User: Before any mutations, here are the two chains. The target is Mobile element protein from Sporomusa, possibly only one domain of it: MGRYTKTLYKLTKANQMTALYGEFILKARSSCERDYYFRLQANWLRKAEALEARLRGLSRKGRRRDA
The binder is an 80-residue minibinder, and this is the starting design: MKKEKFKTIKEEFREIKKLARELGDENGYKITKSGDNLINSAIKNGGDDLPIPVLEAIIEDNEDEIEKLKKKLKKKRKKQ

Predicted complex (target, then binder):
Amino acid sequence: MGRYTKTLYKLTKANQMTALYGEFILKARSSCERDYYFRLQANWLRKAEALEARLRGLSRKGRRRDA
Amino acid sequence: MKKEKFKTIKEEFREIKKLARELGDENGYKITKSGDNLINSAIKNGGDDLPIPVLEAIIEDNEDEIEKLKKKLKKKRKKQ
């Protein structure tokens, strides 16, 4: 109760941030701005990948449910 | 409203630079300096280049980075 939900919440935020910086990259008016947003996006994407792996582990450890 | 968000971001950049320096995180320092240049340019232009949702995103990212760096520093001090 809480560990899976906390991880899912963090993953949702990381995915939202990844998408948001993707929009900023597309709208960027300079290479400096684009490079800054790209580096931030890469960081959030890495966090999301780690959180996804964690969720898969938490799901297998608990009961498997049909999705 | 934008003025306060710009002020917050600059304060957070200052904190991140301080923490990155203590950790020897040259990449983190350089990325933050690039962001600082971006923010300073936006302030000169009256803030129109960076809408409020962008500023809010930067604030949230900075707060997460500060927390992360503080944890790293705590670990480093334990090892030393």
Which part of the target does it cover?

Advisor: It covers a mostly helical surface with a short loop at Arg29 and Ser30. Target Tyr21, Phe24, Tyr36, Tyr37 and Leu40 offer aromatic and greasy area, Glu33 and Asp35 are acidic, and Arg29, Arg39, Arg46 and Lys47 are basic. The binder meets it mainly with helices 2 and 3: Ile31 and Leu38 from helix 2, Val54, Ala57, Ile58 and Asp61 from helix 3. Nothing here has been checked at the bench; every structure and effect is a model's prediction.

User: Take the first design: Phe13→Trp on helix 1, Asp49→His in the loop and Ile58→Lys on helix 3. What happens?

Advisor: In the template, Phe13 only grazes target Tyr36, Asp49 forms a salt bridge with target Arg29, and Ile58 sits against Tyr36. Predicted binding is reduced, so the template stays. The model finds no reliable placement, leaving no new contacts to read. One plausible factor is that His49 gives up most of Asp49's negative charge beside Arg29, but the three mutations can't be separated.

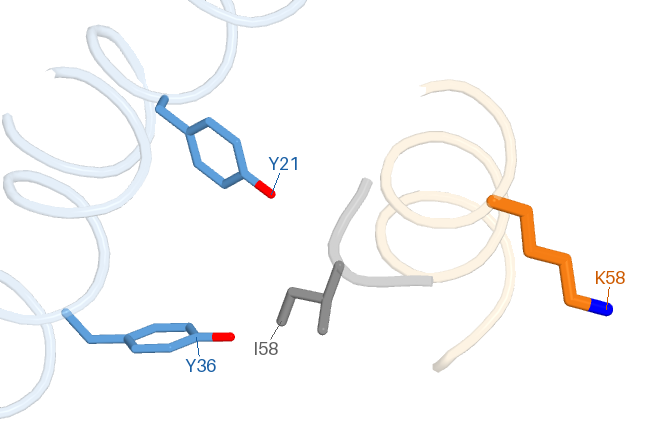
Close-up of Ile58→Lys laid onto the earlier design's pose, with the old side chain gray, the new one orange and target Tyr21 and Tyr36 blue. Dashes in these pictures mark polar contacts in a single prediction; some don't hold up in repeat predictions, and the text doesn't count them.

User: And Phe13→Val alone?

Advisor: This tests the light contact between Phe13 and target Tyr36 by itself. The model expects weaker binding, and the template is kept. Again no dependable pose emerges. Val is smaller and has no aromatic ring, which probably leaves less to offer Tyr36.

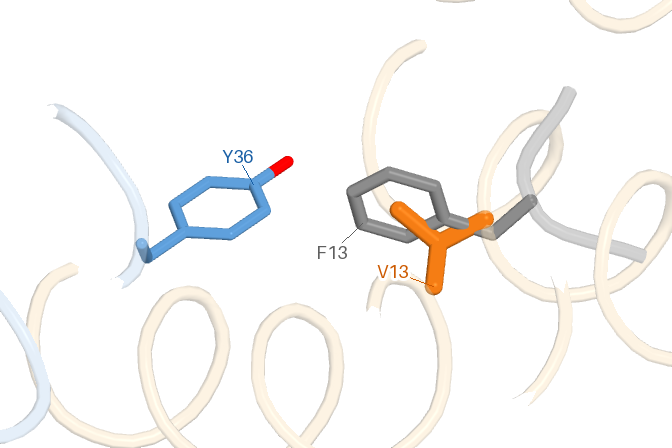
Close-up of Phe13→Val with target Tyr36.

User: Next, Ser34→Asn on helix 2, Asp49→Arg in the loop and Lys68→Arg on helix 3?

Advisor: Ser34 lightly touches target Cys32, Asp49 holds its salt bridge with Arg29, and Lys68 has no steady contact. Predicted binding is essentially unchanged, and the template is not replaced. Asn34 hydrogen-bonds to target Asp35 and rests on Tyr36, while Arg49 now lies against Arg29, like charge near like. A gain at 34 may be offsetting a loss at 49, though the combination can't prove it.

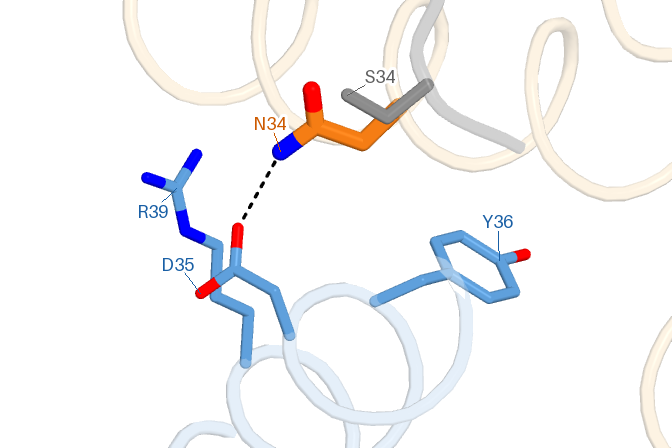
Close-up of Ser34→Asn with target Asp35, Tyr36 and Arg39.

User: What about Phe13→Glu, Ile31→Phe, Ile58→Val and Glu60→Leu together?

Advisor: Phe13 and Ile58 both meet target Tyr36, Ile31 on helix 2 covers Tyr36 and Arg39, and Glu60 on helix 3 pairs with target Lys13. Predicted binding is reduced; the template stands. The model can't place this variant with confidence. Leu60 can't form a salt bridge with Lys13, which may contribute, but no single mutation can be blamed.

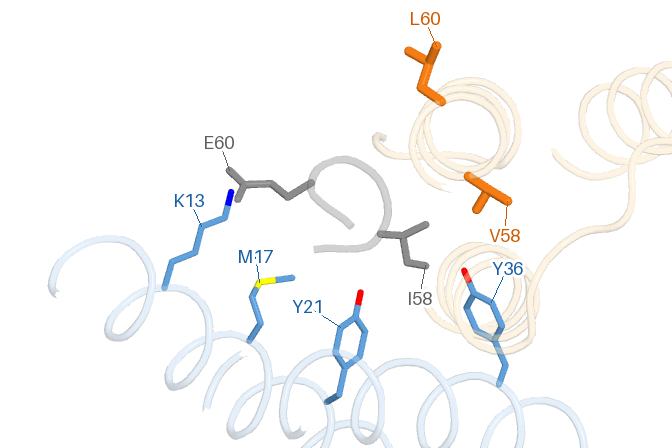
Close-up of Glu60→Leu and Ile58→Val laid onto the earlier design's pose, with target Lys13, Met17, Tyr21 and Tyr36.

User: Now one mutation on helix 3, Asp61→Gln?

Advisor: Asp61 lies against target Tyr21, Leu40 and Trp44, with a hydrogen bond to Trp44. Predicted binding is improved, and Gln61 enters the template. Yet Gln61 touches Met17, Tyr21 and Trp44 only lightly, and the salt bridges of Asp49 and Glu60 disappear, while Ile31 gains contact with Leu40. Removing a charge from largely nonpolar surroundings may help, but the contacts alone don't explain the gain.

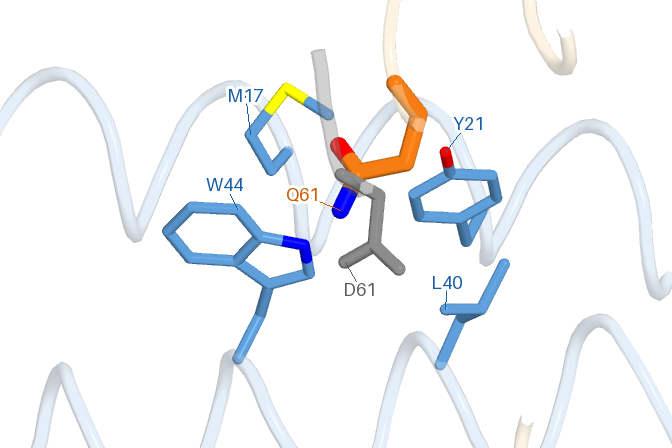
Close-up of Asp61→Gln with target Met17, Tyr21, Leu40 and Trp44.

User: On that template, Phe13→Ala, Ile31→Arg, Leu38→Asn and Asp48→Glu?

Advisor: Phe13 now rests on target Tyr36; Ile31 covers Arg39, Leu40 and Asn43; Leu38 covers Cys32, Glu33 and Tyr36; and loop residue Asp48 grazes Arg29. The prediction is reduced binding, so the template is unaltered. No trustworthy pose results. Three of the mutations trim or polarize nonpolar side chains, and Arg31 would bring positive charge near Arg39, so a weakened greasy contact is a fair guess for the set as a whole.

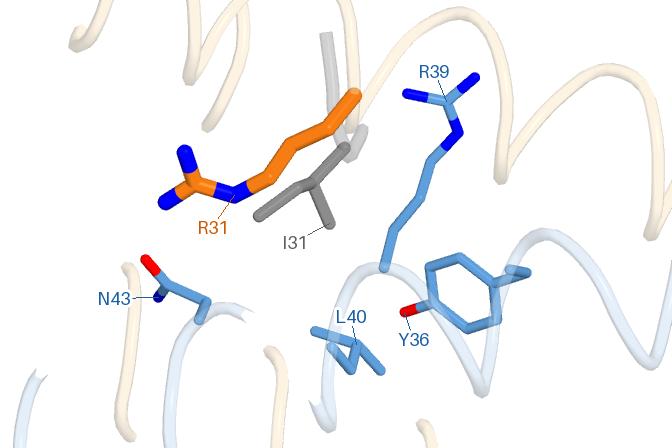
Close-up of Ile31→Arg laid onto the earlier design's pose, with target Tyr36, Arg39, Leu40 and Asn43.

User: Lys30→Ser, on helix 2?

Advisor: Lys30 sits near target Arg39, two positive charges close together. Even so, predicted binding is reduced, and Lys30 stays. Ser30 barely meets Arg39. Elsewhere Glu60 regains its salt bridge with Lys13, but Ile31 loses Leu40 and Ser34 loses its hydrogen bond to Asp35. Those losses may outweigh the relief of repulsion; the contacts don't settle it.

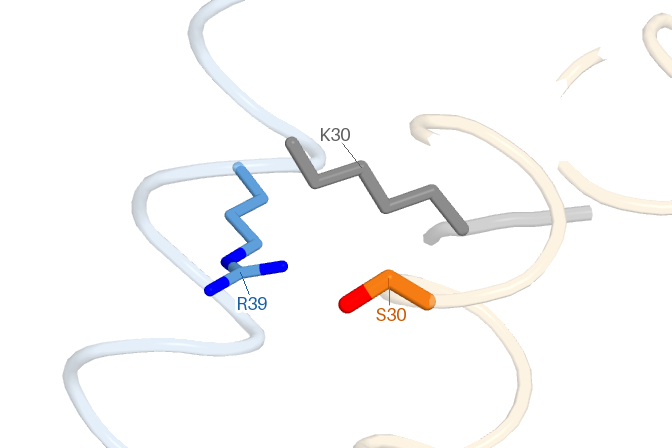
Close-up of Lys30→Ser with target Arg39.

User: Then Phe13→Leu, Ile31→Ser, Val54→Leu and Gln61→Val?

Advisor: Phe13 covers target Tyr36, Ile31 covers Arg39, Leu40 and Asn43, Val54 on helix 3 meets Tyr37, and Gln61 skims Met17, Tyr21 and Trp44. Predicted binding is much reduced, and none of the four is kept. The model gives no clear placement. Ser31 is small and polar where Ile had met Leu40, a likely cost, though it can't be isolated here.

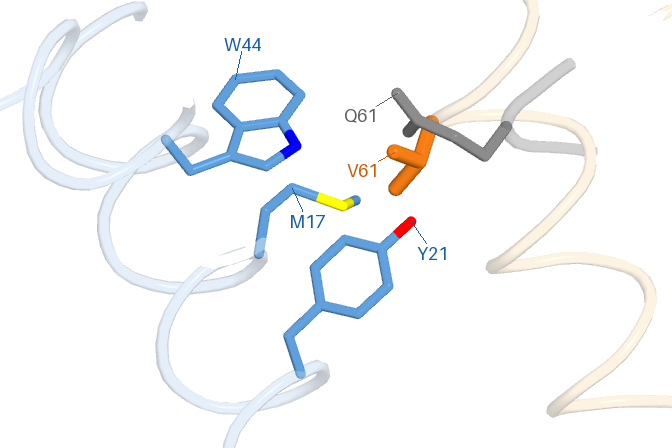
Close-up of Gln61→Val with target Met17, Tyr21 and Trp44.

User: How about Gly35→Arg on helix 2, Leu50→Ile in the loop and Asp64→Phe on helix 3?

Advisor: Gly35 just reaches target Tyr36, Leu50 lies against Glu33, and Asp64 is loosely near Lys13. The model predicts a large drop in binding, and the template carries on as before. No pose is reliable. Arg35 puts a long side chain where Gly had none, so crowding is possible, but the other two mutations cloud the picture.

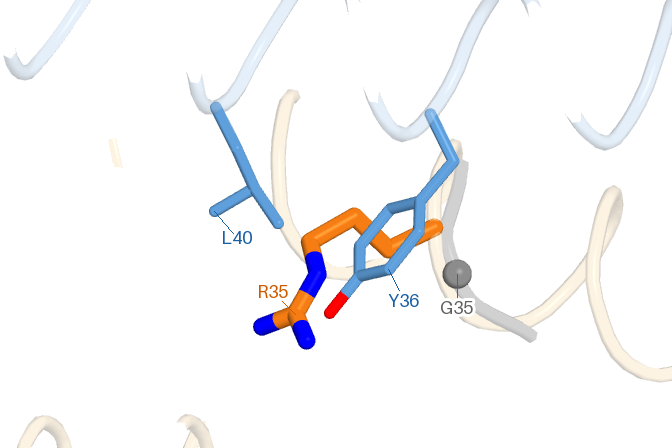
Close-up of Gly35→Arg laid onto the earlier design's pose, with target Tyr36 and Leu40.

User: Phe13→Leu, Leu38→Ile and Asp64→Ser?

Advisor: Phe13 covers target Tyr36, Leu38 covers Cys32, Glu33 and Tyr36, and Asp64 is lightly placed near Lys13. Predicted binding is again much reduced, so all three are dropped. With no confident placement, the contacts can't say why. Losing the aromatic ring at 13 is one candidate, in line with Phe13→Val.

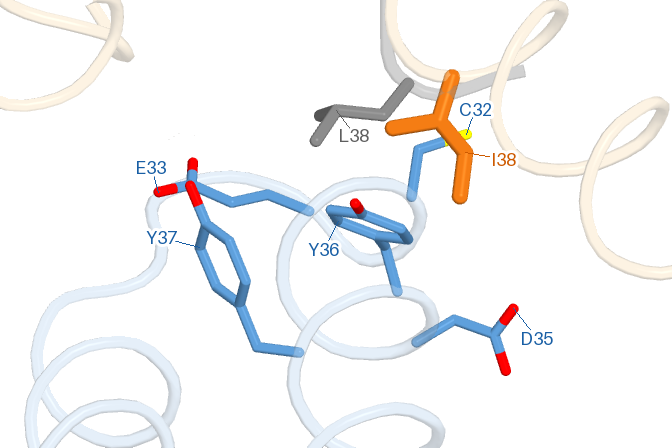
Close-up of Leu38→Ile laid onto the earlier design's pose, with target Cys32, Glu33, Asp35, Tyr36 and Tyr37.

User: Asn27→Met by itself, on helix 2?

Advisor: Asn27 hydrogen-bonds to target Asn43. Predicted binding is reduced, and Asn27 remains. The model doesn't settle on a pose. Met can't replace that side-chain hydrogen bond, which is the simplest explanation on this template.

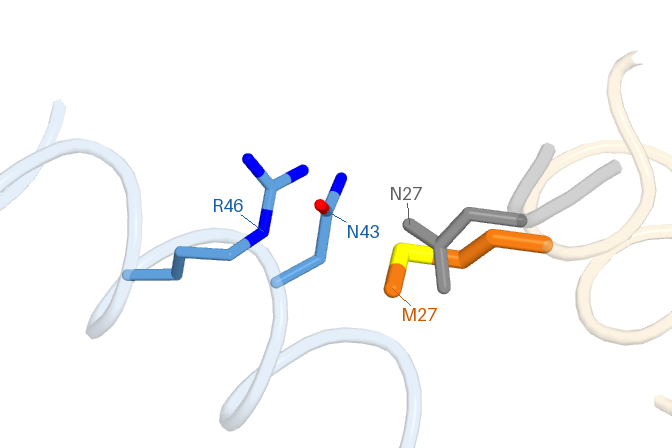
Close-up of Asn27→Met with target Asn43 and Arg46.

User: And Leu38→Phe alone?

Advisor: Leu38 already covers target Cys32, Glu33 and Tyr36. Predicted binding is greatly improved, and Phe38 joins the template. It keeps those contacts and adds Tyr37, while Gln61 gains contact with Leu40 and a hydrogen bond to Trp44. A larger, aromatic side chain probably suits the two tyrosines, and here the credit belongs to one mutation.

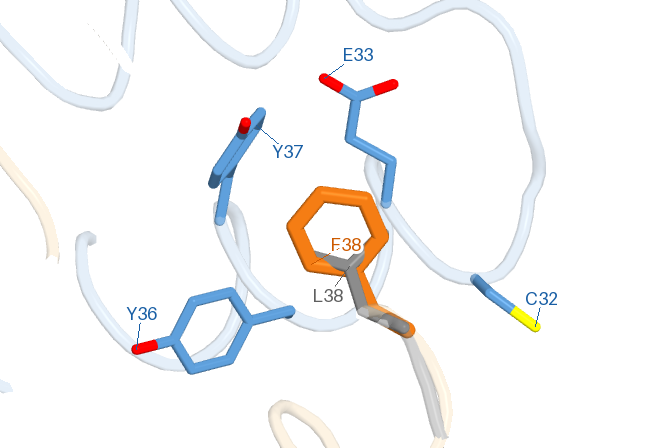
Close-up of Leu38→Phe with target Cys32, Glu33, Tyr36 and Tyr37.

User: With Phe38 in place, what do Ser41→Tyr on helix 2 and Val54→Glu and Lys68→Glu on helix 3 do?

Advisor: Ser41 has no steady contact, Val54 rests on target Phe24, and Lys68 sits near Lys47, positive beside positive. Predicted binding is improved, and all three are carried forward. Tyr41 now covers Ser30 and Cys32. Glu54 still meets Phe24 and hydrogen-bonds to Tyr37, despite lying near acidic Glu33. Glu68 loosely touches Lys47, removing the like-charge pairing. Each could plausibly help, but their shares are unknown.

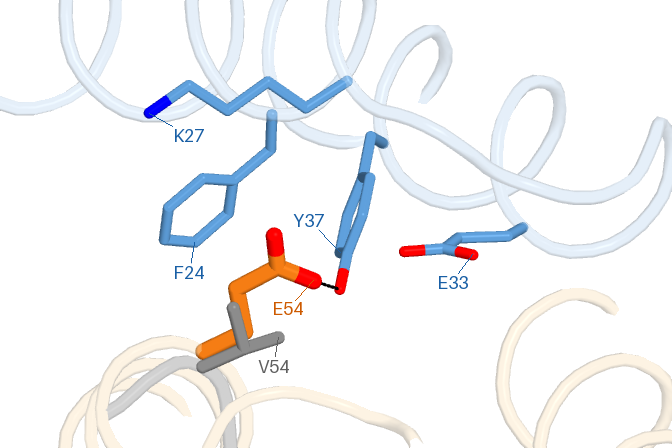
Close-up of Val54→Glu with target Phe24, Lys27, Glu33 and Tyr37.

User: Ser34→Tyr, Gly35→Met, Leu50→Lys and Glu54→Leu?

Advisor: Ser34 hydrogen-bonds to target Asp35 and rests on Tyr36, Gly35 grazes Tyr36, Leu50 skims Arg29 and Glu33, and Glu54 has the contacts just described. Predicted binding is reduced, so the template is retained. The binder shifts to a different pose. Tyr34 spreads over Cys32, Glu33, Tyr36 and Tyr37, and Met35 over Tyr21 and Tyr36, but Lys50 loses steady contact and Leu54 barely reaches Met17 and Leu20. Two bulkier residues on helix 2 may force the shift.

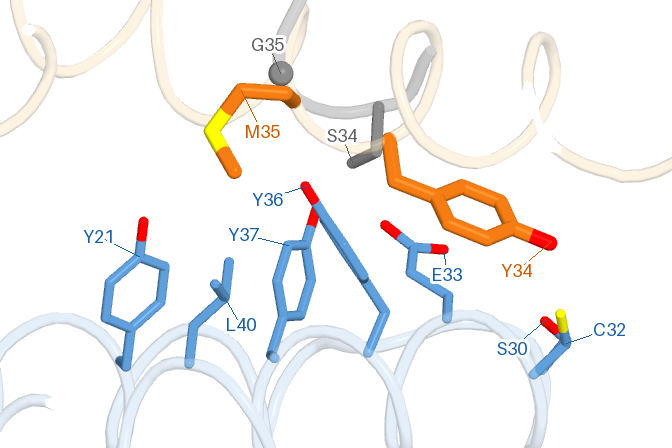
Close-up of Ser34→Tyr and Gly35→Met, the old binder laid onto the new pose, with target Tyr21, Ser30, Cys32, Glu33, Tyr36, Tyr37 and Leu40.

User: Asn27→Met again, now with Asn37→Arg and Ala42→Ser, all on helix 2?

Advisor: Asn27 still hydrogen-bonds to target Asn43; Asn37 and Ala42 have no steady contact. Predicted binding is much reduced, and the template doesn't change. No reliable pose appears. Loss of the Asn27 hydrogen bond may matter, but the contacts don't show what the other two contribute.

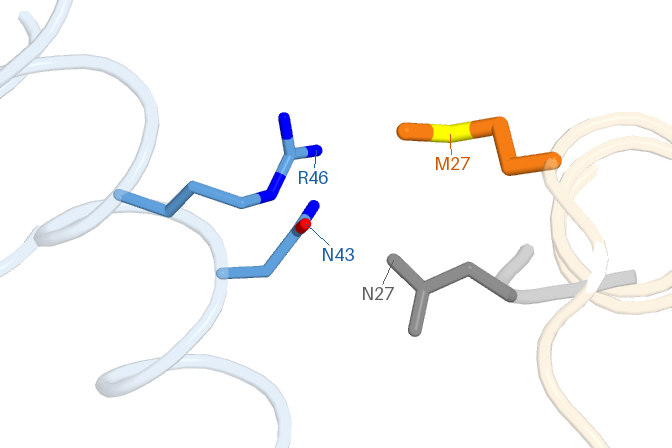
Close-up of Asn27→Met laid onto the earlier design's pose, with target Asn43 and Arg46.

User: Asn27→Met once more, with Gly28→Ile on helix 2 and Ala57→Phe and Lys71→Glu on helix 3?

Advisor: Asn27 has its hydrogen bond to target Asn43, Ala57 rests on Phe24, and Gly28 and Lys71 touch nothing steadily. Predicted binding is improved, and all four mutations enter the template. Met27 now lies along Asn43 and Arg46, Ile28 grazes Asn43, and Phe57 reaches Leu20, Tyr21 and Phe24. Glu71 makes no steady contact. Glu54 and Ile58 lose some contacts, while Ile31 regains Tyr36. The larger aromatic at 57 is a likely contributor, but the set can't isolate it.

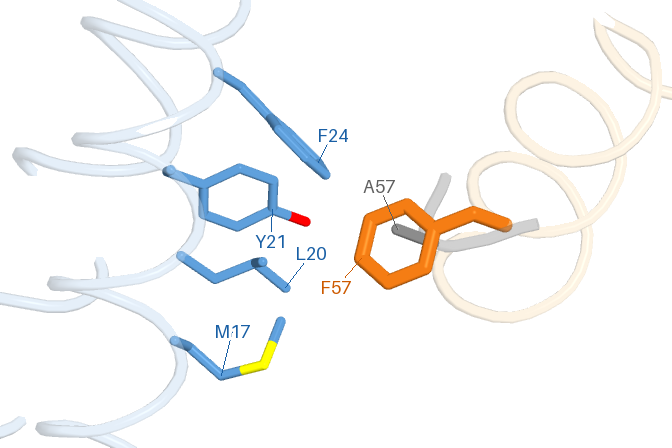
Close-up of Ala57→Phe with target Met17, Leu20, Tyr21 and Phe24.

User: And Lys30→Ser on this template?

Advisor: Lys30 barely touches target Arg39 here. Predicted binding is about unchanged, so Lys30 is kept. Ser30 does hydrogen-bond to Arg39, but that contact probably adds too little to matter.

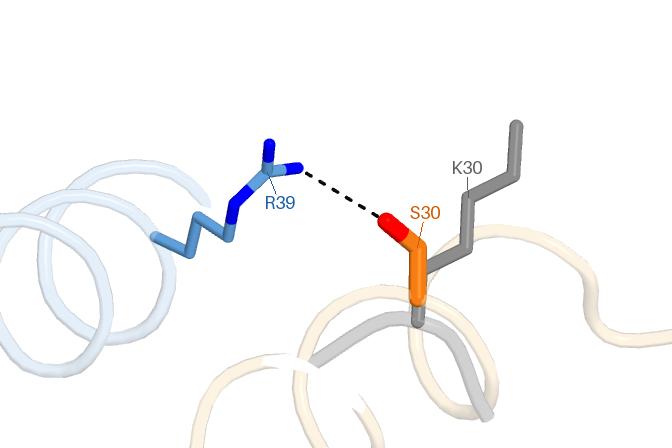
Close-up of Lys30→Ser with target Arg39.

User: So which design ends up best?

Advisor: The one that brought in Met27, Ile28, Phe57 and Glu71, on top of Gln61, Phe38, Tyr41, Glu54 and Glu68. Its predicted binding is far better than the starting design's, with a confident modelled interface: MKKEKFKTIKEEFREIKKLARELGDEMIYKITKSGDNFINYAIKNGGDDLPIPELEFIIEQNEDEIEELKEKLKKKRKKQ

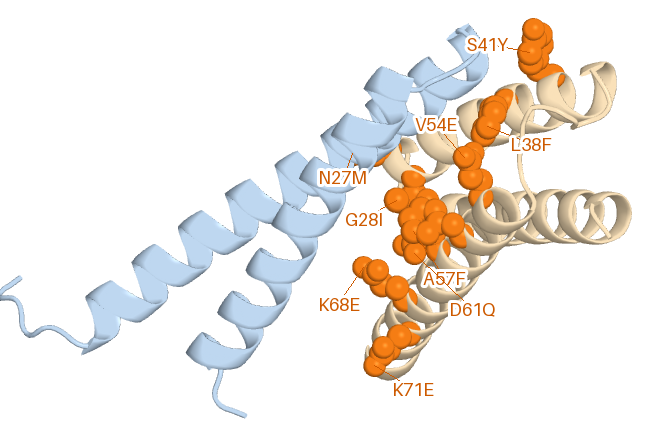
The whole final complex, target pale blue and binder pale orange, with side chains that differ from the start shown as orange spheres.

User: What does this target want from a binder?

Advisor: The predictions favor aromatic and greasy side chains over its tyrosine-rich surface. Phe38 is the clearest case: alone it brings a large gain against target Cys32, Glu33, Tyr36 and Tyr37, while designs with Asn or Ile there fall. Keep Phe13 against Tyr36; Val alone lowers the prediction, and every set replacing Phe13 does too. Keep Ile31 over Tyr36, Arg39, Leu40 and Asn43, since sets with Phe, Arg or Ser there all fall, though none tests it alone.

Phe57 against Leu20, Tyr21 and Phe24, and Tyr41 against Ser30 and Cys32, look favorable but arrived in groups. So did Glu54, which in the final model forms a salt bridge with Arg29 while staying close to Glu33. At 61, Gln is predicted to beat Asp, for reasons the contacts leave open. Small, polar Ser34 hydrogen-bonds to Asp35 and to the backbone of Tyr36; Asn there is neutral within its set, and the set with Tyr falls.

Met27 depends on context: it fails alone on an earlier template, fails in one set and appears in a successful one. What to avoid, as far as the predictions go, is shrinking or polarizing the greasy core at 13, 31 and 38, or adding bulk at Gly35, where both sets that tried it fall. Finally, a new hydrogen bond is no guarantee of a gain, as Ser30 shows.